# Shaping a nanobody against a bacterial sulfur carrier protein

A tryptophan on a β-strand is the landmark of this site on a bacterial sulfur carrier protein. Glutamates flank it in the strand, and a helix bearing a histidine and leucines lies alongside. The binder is a nanobody that reaches this surface mainly through CDR2 and CDR3.

Target: MSEQEKVKVVLRRQEWEVEPGMTAKQLLQHLGLNPQSYLVTVNGELVSEDTRLQPGDFVRLVAVISGGRD

Starting nanobody: QVQLVESGGGSVQAGGSLRLSCAASGSTSSIKVMGWFRQAPGKEREGVAALASDGLITYYANSVKGRFTVSLDNAKNTVYLQMNSLKPEDTALYYCAAGTRPPEFMDDPEKYDYWGQGTQVTVSA

Backbone model:
Amino acid sequence: MSEQEKVKVVLRRQEWEVEPGMTAKQLLQHLGLNPQSYLVTVNGELVSEDTRLQPGDFVRLVAVISGGRD
Amino acid sequence: QVQLVESGGGSVQAGGSLRLSCAASGSTSSIKVMGWFRQAPGKEREGVAALASDGLITYYANSVKGRFTVSLDNAKNTVYLQMNSLKPEDTALYYCAAGTRPPEFMDDPEKYDYWGQGTQVTVSA
């Protein structure tokens, strides 16, 4: 059993505790969210979908309605 | 074709603990999320705690954080809810639920496909 610090993930009114080690893309997929429809910030910085989440990270998900930024 | 059977409910004094169990049977390989909801008389059903079937993502309602722990025993297809430091406001009928799709909001009852019949938890002051 791991006692590692969890990753806190927030989307609007919802908050989750997530085991570290997955990528931002894998996180979105586990939540049933389309990775192309969300931006991911980790500790306040925008990251790529390939970024791995570390113990203690604070992750915010932001929905992209149309167009989106590259 | 998933059946959910809850057990472990009962009466306890404030500050006490209870452990709920929910055994899943049938087409359990299709389950992506399992969780606990509760409903007190005259109130809407609310999400309490939920866990993705691979154990990597967990949800807790703010009112139960630090007091309740959800866990999963995949070998037994059983989800547990350990309830510590119980309060009278935790009194409710507790339901086990399972969904076959990854839900974007684990506290939304409309995202769950299967429901148990509920087990009563009563916490006296």

Every structure and binding change here is a computational prediction, not an observation. Numbering is sequential along each chain rather than by an antibody scheme; residues named below 40 are the target's, and those above 50 are the nanobody's. Each round modifies the template, meaning the best design so far.

## The contacts around W16

Round 1 makes F105Q in CDR3, where the phenylalanine rests against target L11 and Q14. Predicted binding is essentially unchanged, so the template stays. The glutamine only grazes Q14, while the binder's Y59 contact with Q14 and D107 salt bridge to R13 disappear. These contacts seem dispensable.

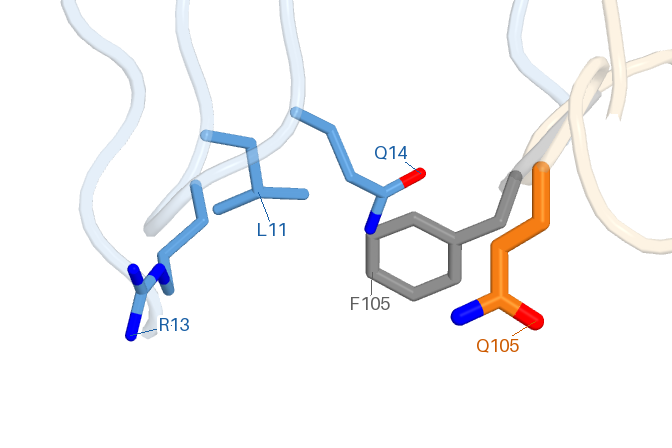
F105Q near target L11, R13 and Q14, with the old side chain gray, the new one orange and target residues blue. Only one of the repeated predictions is pictured each time, with dashes for its possible hydrogen bonds; the discussion ignores those that don't recur across predictions.

Round 2 tries I57S in CDR2. The isoleucine nestles among target W16, V18, H30 and L31. The mutation is predicted to impair binding and is dropped. No reliable bound arrangement emerges, probably because a small polar serine cannot fill this largely hydrophobic patch.

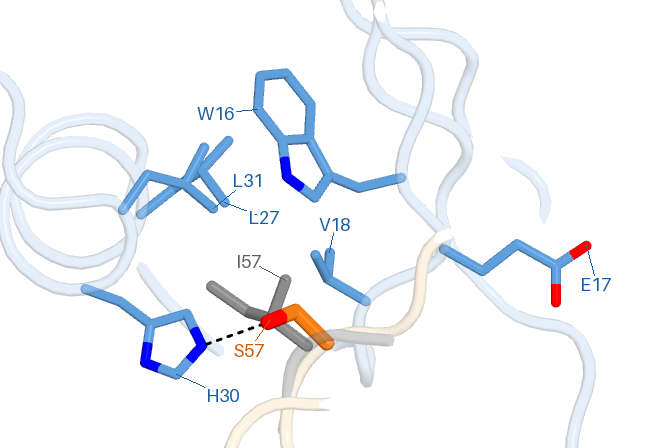
I57S among target W16, E17, V18, L27, H30 and L31.

In round 3, D107G removes an aspartate that forms a salt bridge with target R13 and a hydrogen bond with Q14. This is computed to be unfavorable, and the binder's placement becomes uncertain. Since round 1 loses that salt bridge without penalty, glycine may instead be making CDR3 too flexible. D107 stays.

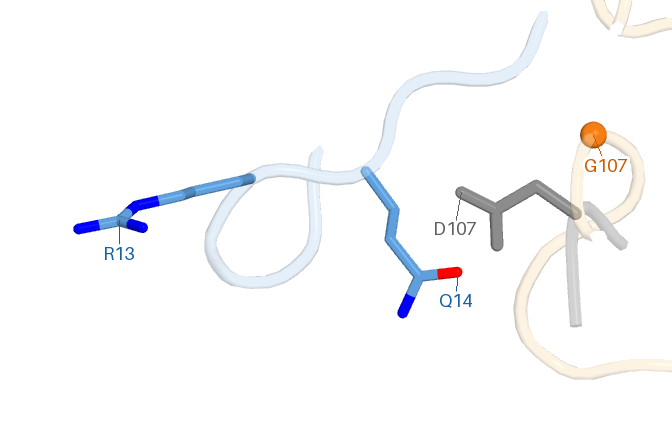
D107G beside target R13 and Q14.

Round 4 brings L56R. The leucine lies against target E19, M22 and H30, and its backbone hydrogen-bonds to that of E19. The computed effect is neutral, and leucine remains. Arginine preserves the backbone bond and the packing on E19 and M22, though the H30 contact and the D107 salt bridge go. Its long aliphatic stem plausibly stands in for leucine.

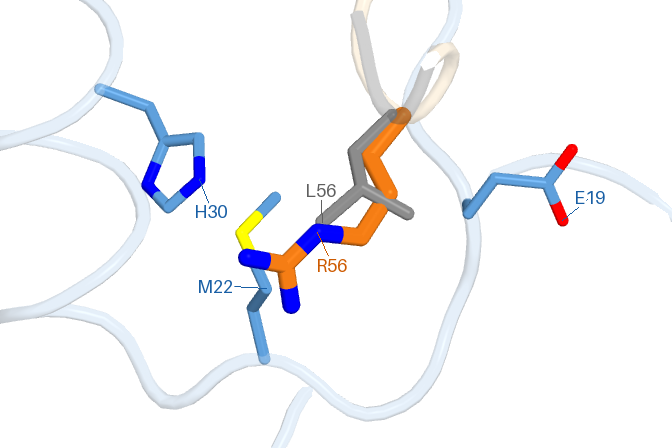
L56R with target E19, M22 and H30.

## The end of the helix and the edge of the strand

Round 5 tests P102I, replacing a proline that sits against target G32. The prediction is impaired binding, so proline is kept. The model cannot settle on a pose, leaving no contacts to explain the result. Isoleucine's branching close to the backbone may suit this bend poorly.

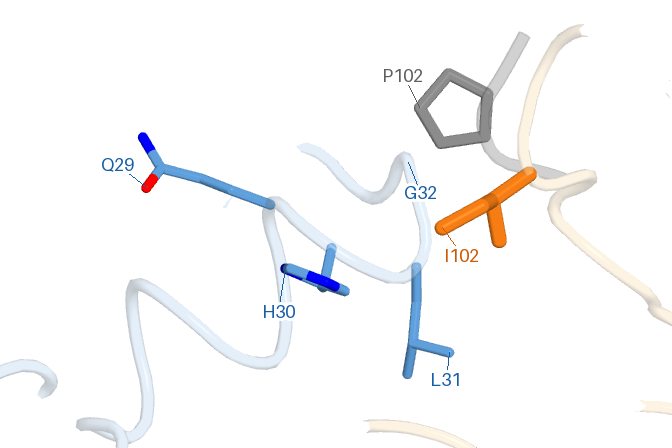
P102I near target Q29, H30, L31 and G32.

E104D, in round 6, shortens a glutamate that packs against target L33 and shares a backbone hydrogen bond with L31. Predicted binding holds steady, as does the template. Aspartate makes the same contacts, suggesting that the extra length matters little.

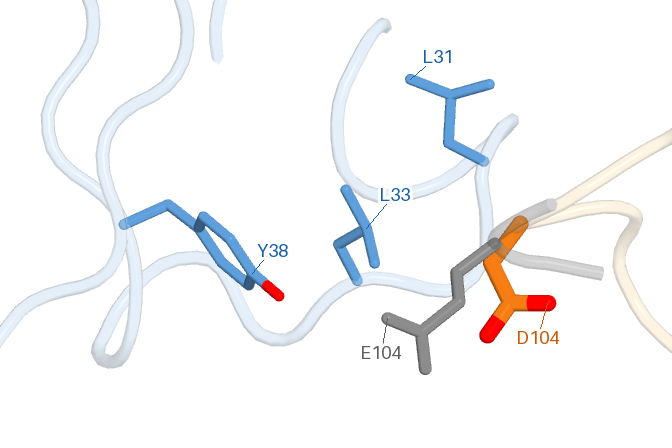
E104D with target L31, L33 and Y38.

Round 7 makes T58I, at a threonine whose backbone pairs with that of target E17. It is computed to be neutral and is not adopted. The hydrogen bond survives, as one might expect when it uses main-chain atoms and both residues are β-branched strand formers.

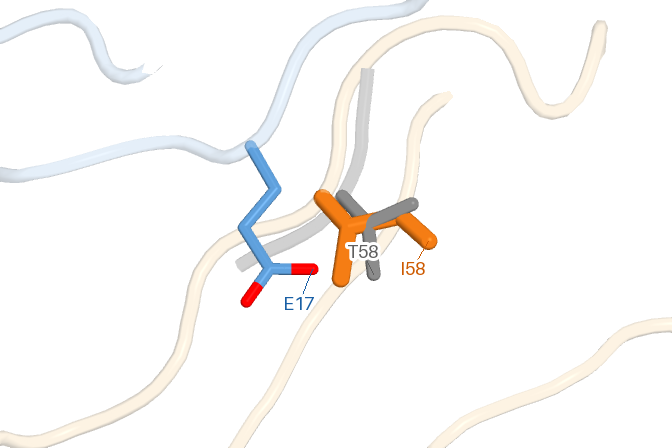
T58I opposite target E17.

Round 8 introduces A52N in CDR2, where alanine has no consistent contact with the target. This is predicted to improve binding, and N52 enters the template. The asparagine merely brushes target H30, which hardly explains the gain; it might help organize CDR2.

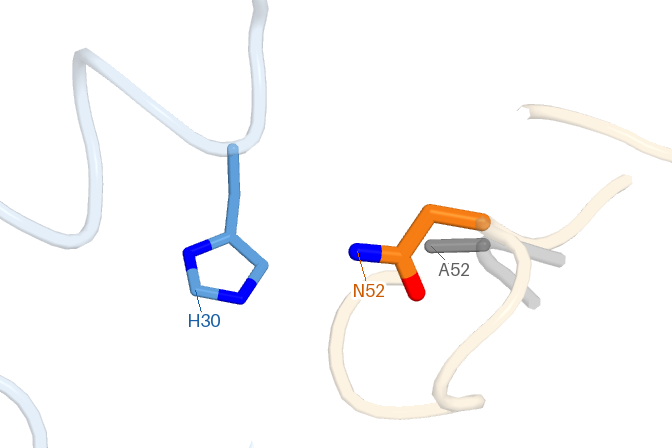
A52N near target H30.

## CDR3 over L31 and Q14

In round 9, P103S replaces a proline in faint contact with target L31. The mutation is computed to be favorable and is carried forward. Serine only skims L31 and G32, but the binder's E104 gains a backbone hydrogen bond to Q14, while its Y59 and P102 lose their packing on Q14 and G32. Removing the proline ring probably lets the loop settle differently.

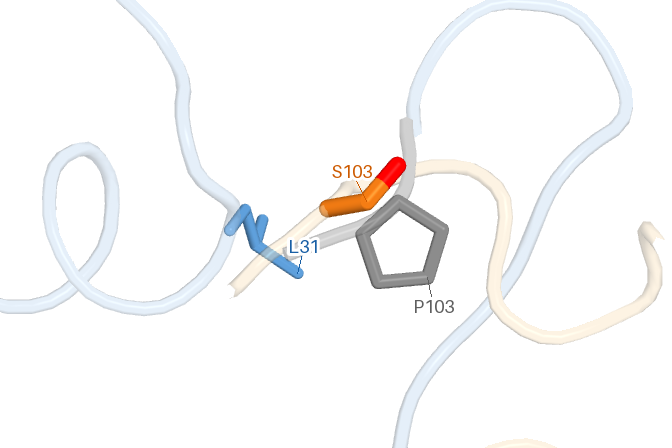
P103S beside target L31.

Round 10 tries E104Q. The glutamate now lies against target W16 and L33, with backbone hydrogen bonds to Q14 and L31. Binding is predicted to improve, and Q104 joins the template. The contacts are unchanged, so charge is the likely difference: a neutral amide costs less to strip of water beside hydrophobic residues. That also fits the neutral result for aspartate.

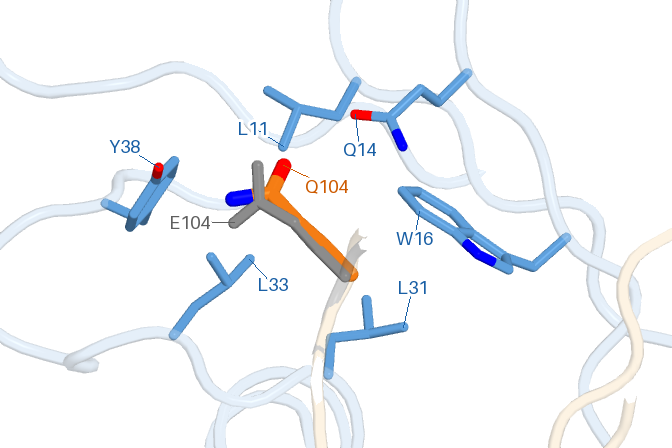
E104Q among target L11, Q14, W16, L31, L33 and Y38.

Round 11 combines P102A, Q104H and M106L. Beforehand, P102 skims target Q29 through G32, Q104 holds the contacts just described, and M106 grazes W16. The set is computed to be unfavorable and is discarded. Alanine remains in light contact, leucine packs on W16, and histidine adds packing on L31 while trading the Q14 backbone bond for one to W16. The binder's T58 also gains a bond to E17. Added contacts evidently need not help, and no single mutation can be blamed.

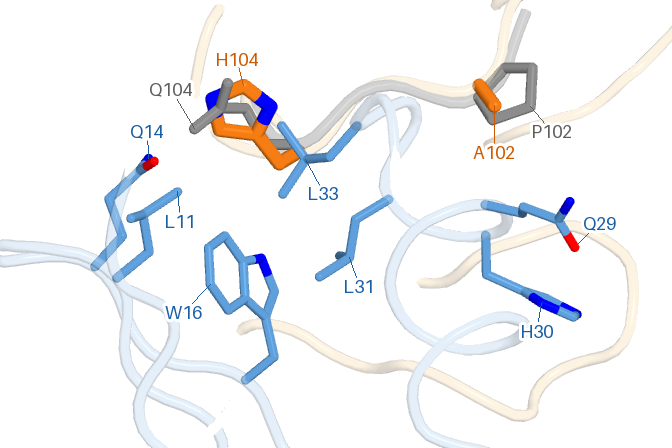
Q104H and P102A with target L11, Q14, W16, Q29, H30, L31 and L33.

## The hydrophobic patch and its surroundings

Round 12 groups I57F, T58K and F105Y. The original residues respectively fill the patch beside target W16, pair with the E17 backbone and lean on Q14. Together the mutations are predicted to impair binding severely, and none is kept. Those contacts persist, and F57 additionally reaches target L27. Crowding by the larger ring is plausible, but the lysine could also contribute.

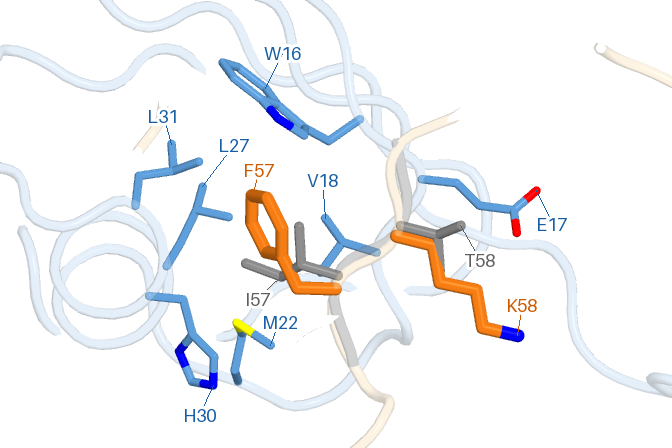
I57F and T58K with target W16, E17, V18, M22, L27, H30 and L31.

Round 13 takes F105Y alone, again starting from phenylalanine against target Q14. Computed binding is about the same, so the template stands. Tyrosine packs similarly, and the binder's Q104 gains a hydrogen bond to Q14. This points to I57F, T58K or their combination as the trouble in round 12.

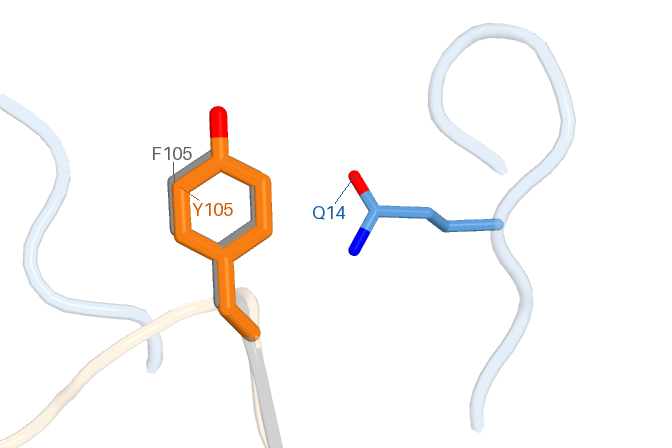
F105Y beside target Q14.

Round 14 makes G99L, T100L and F105Y. Neither G99 nor T100 contacts the target consistently, while F105 rests on Q14. The combination is computed to be favorable, and all three enter the template. The leucines make no lasting target contact and tyrosine only brushes Q14, but the binder's M106 now packs on W16 and T58 gains a bond to the E17 backbone. Since F105Y alone is neutral, one or both leucines probably contribute, perhaps by shaping CDR3.

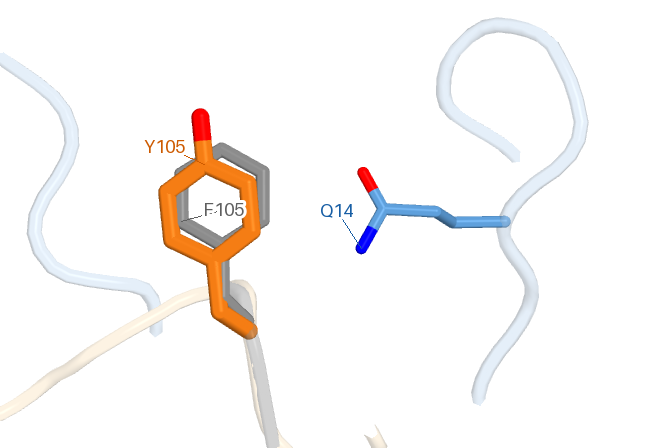
F105Y next to target Q14.

In round 15, G55Y alters a CDR2 glycine that just reaches target E19. It is computed to be strongly unfavorable, so glycine stays. Tyrosine makes no better contact, and the binder's D54 loses its hydrogen bond to H30 as L56 packs against that histidine. The turn may need backbone angles that glycine adopts most easily.

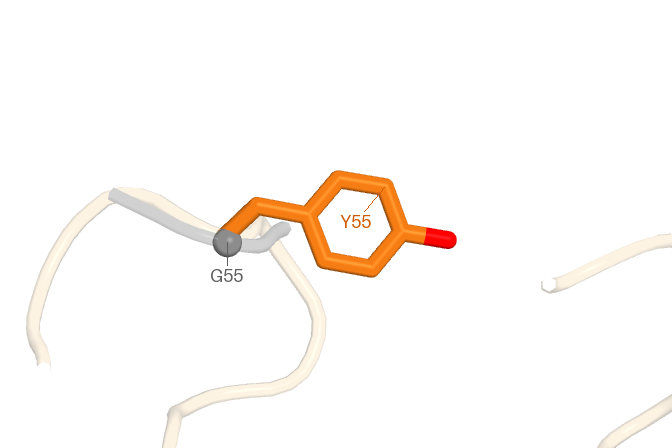
G55Y, with no target residue close enough to be drawn.

Round 16 revisits I57S on the current template, where isoleucine still contacts target W16, V18, H30 and L31. It is predicted to impair binding greatly and is rejected. Again there is no dependable pose, suggesting that the gains elsewhere cannot replace this hydrophobic anchor.

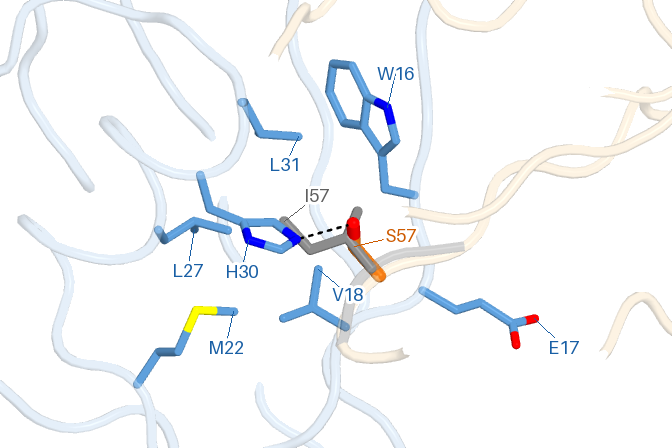
I57S among target W16, E17, V18, M22, L27, H30 and L31.

## The loop facing H30 and G32

Round 17 tests P102Y, with the proline lightly touching target Q29 through G32. Predicted binding shows no real change, and proline remains. Y102 and L56 pack on target H30 and N52 bonds to its backbone, but the extra T58 bond and the M106 packing on W16 are lost. These shifts may cancel out. Bulk alone therefore seems unlikely to explain the P102I result.

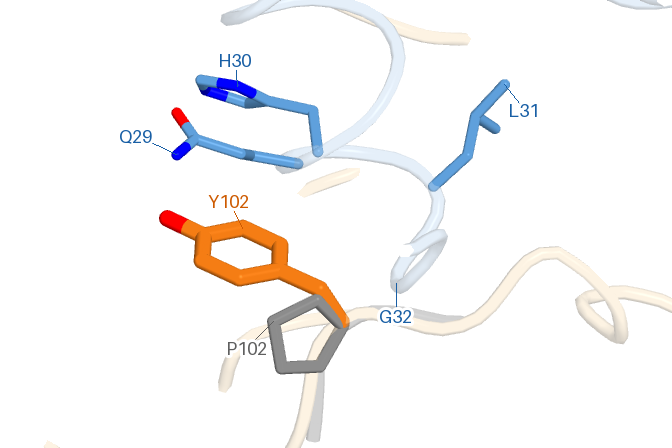
P102Y near target Q29, H30, L31 and G32.

Round 18 combines T58H, P102R and S103M. T58 bonds to the target's E17 backbone through both main chain and side chain, while P102 and S103 skim the helix end. The trio is computed to be highly unfavorable and is set aside. Histidine keeps only the main-chain bond, arginine packs on H30, and methionine grazes L31 and G32. Losing the threonine hydroxyl or enlarging residue 103 could matter, but the effects cannot be separated.

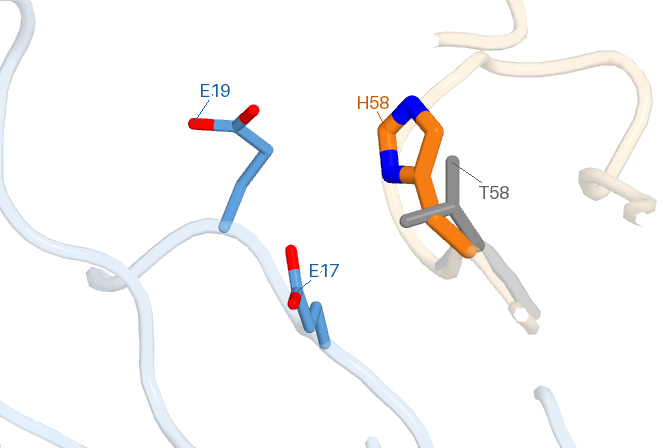
T58H with target E17 and E19.

Round 19 makes S103F, where serine lightly touches target H30, L31 and G32. The mutation is predicted to impair binding, so serine is retained. Phenylalanine makes the same faint contacts, and the binder's Y105 now packs on Q14. The contacts offer no explanation, though a preference for a small, flexible residue would fit the proline and methionine results too.

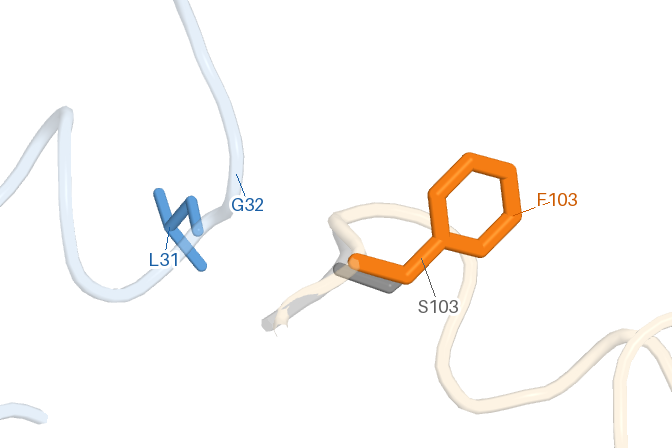
S103F beside target L31 and G32.

## What this target wants

The best design overall is the round 14 template, carrying A52N, G99L, T100L, P103S, E104Q and F105Y. It has a confidently modelled interface and is predicted to bind far better than the starting nanobody.

Final nanobody: QVQLVESGGGSVQAGGSLRLSCAASGSTSSIKVMGWFRQAPGKEREGVAALNSDGLITYYANSVKGRFTVSLDNAKNTVYLQMNSLKPEDTALYYCAALLRPSQYMDDPEKYDYWGQGTQVTVSA

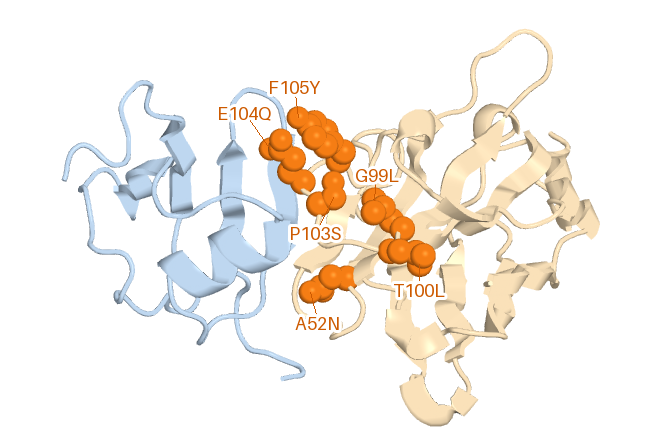
The final complex, with the target pale blue, the binder pale orange and side chains that differ from the start shown as orange spheres.

The predictions favor a medium-sized hydrophobic side chain at binder position 57, where isoleucine meets target W16, V18, H30 and L31. Around it, the backbones of binder residues 56 and 58 pair with target E19 and E17, tolerating arginine and isoleucine respectively. The binder's D54 hydrogen-bonds to H30, while its framework residues Y60 and K65 pack on E17 and form a salt bridge with E15.

In CDR3, they favor neutral glutamine over an acid at 104, against target W16 and L33 and with backbone bonds to Q14 and L31. The binder's M106 also covers W16, whereas position 105 is permissive. Serine at 103, asparagine at 52 and the leucines at 99 and 100, tested only as a pair, appear to help with little direct contact.

The predictions argue against serine at 57, tyrosine in place of G55, isoleucine at 102, phenylalanine at 103 and glycine at 107. Larger residues at 57 and 58 deserve caution, although phenylalanine, lysine and histidine there are tested only in combinations.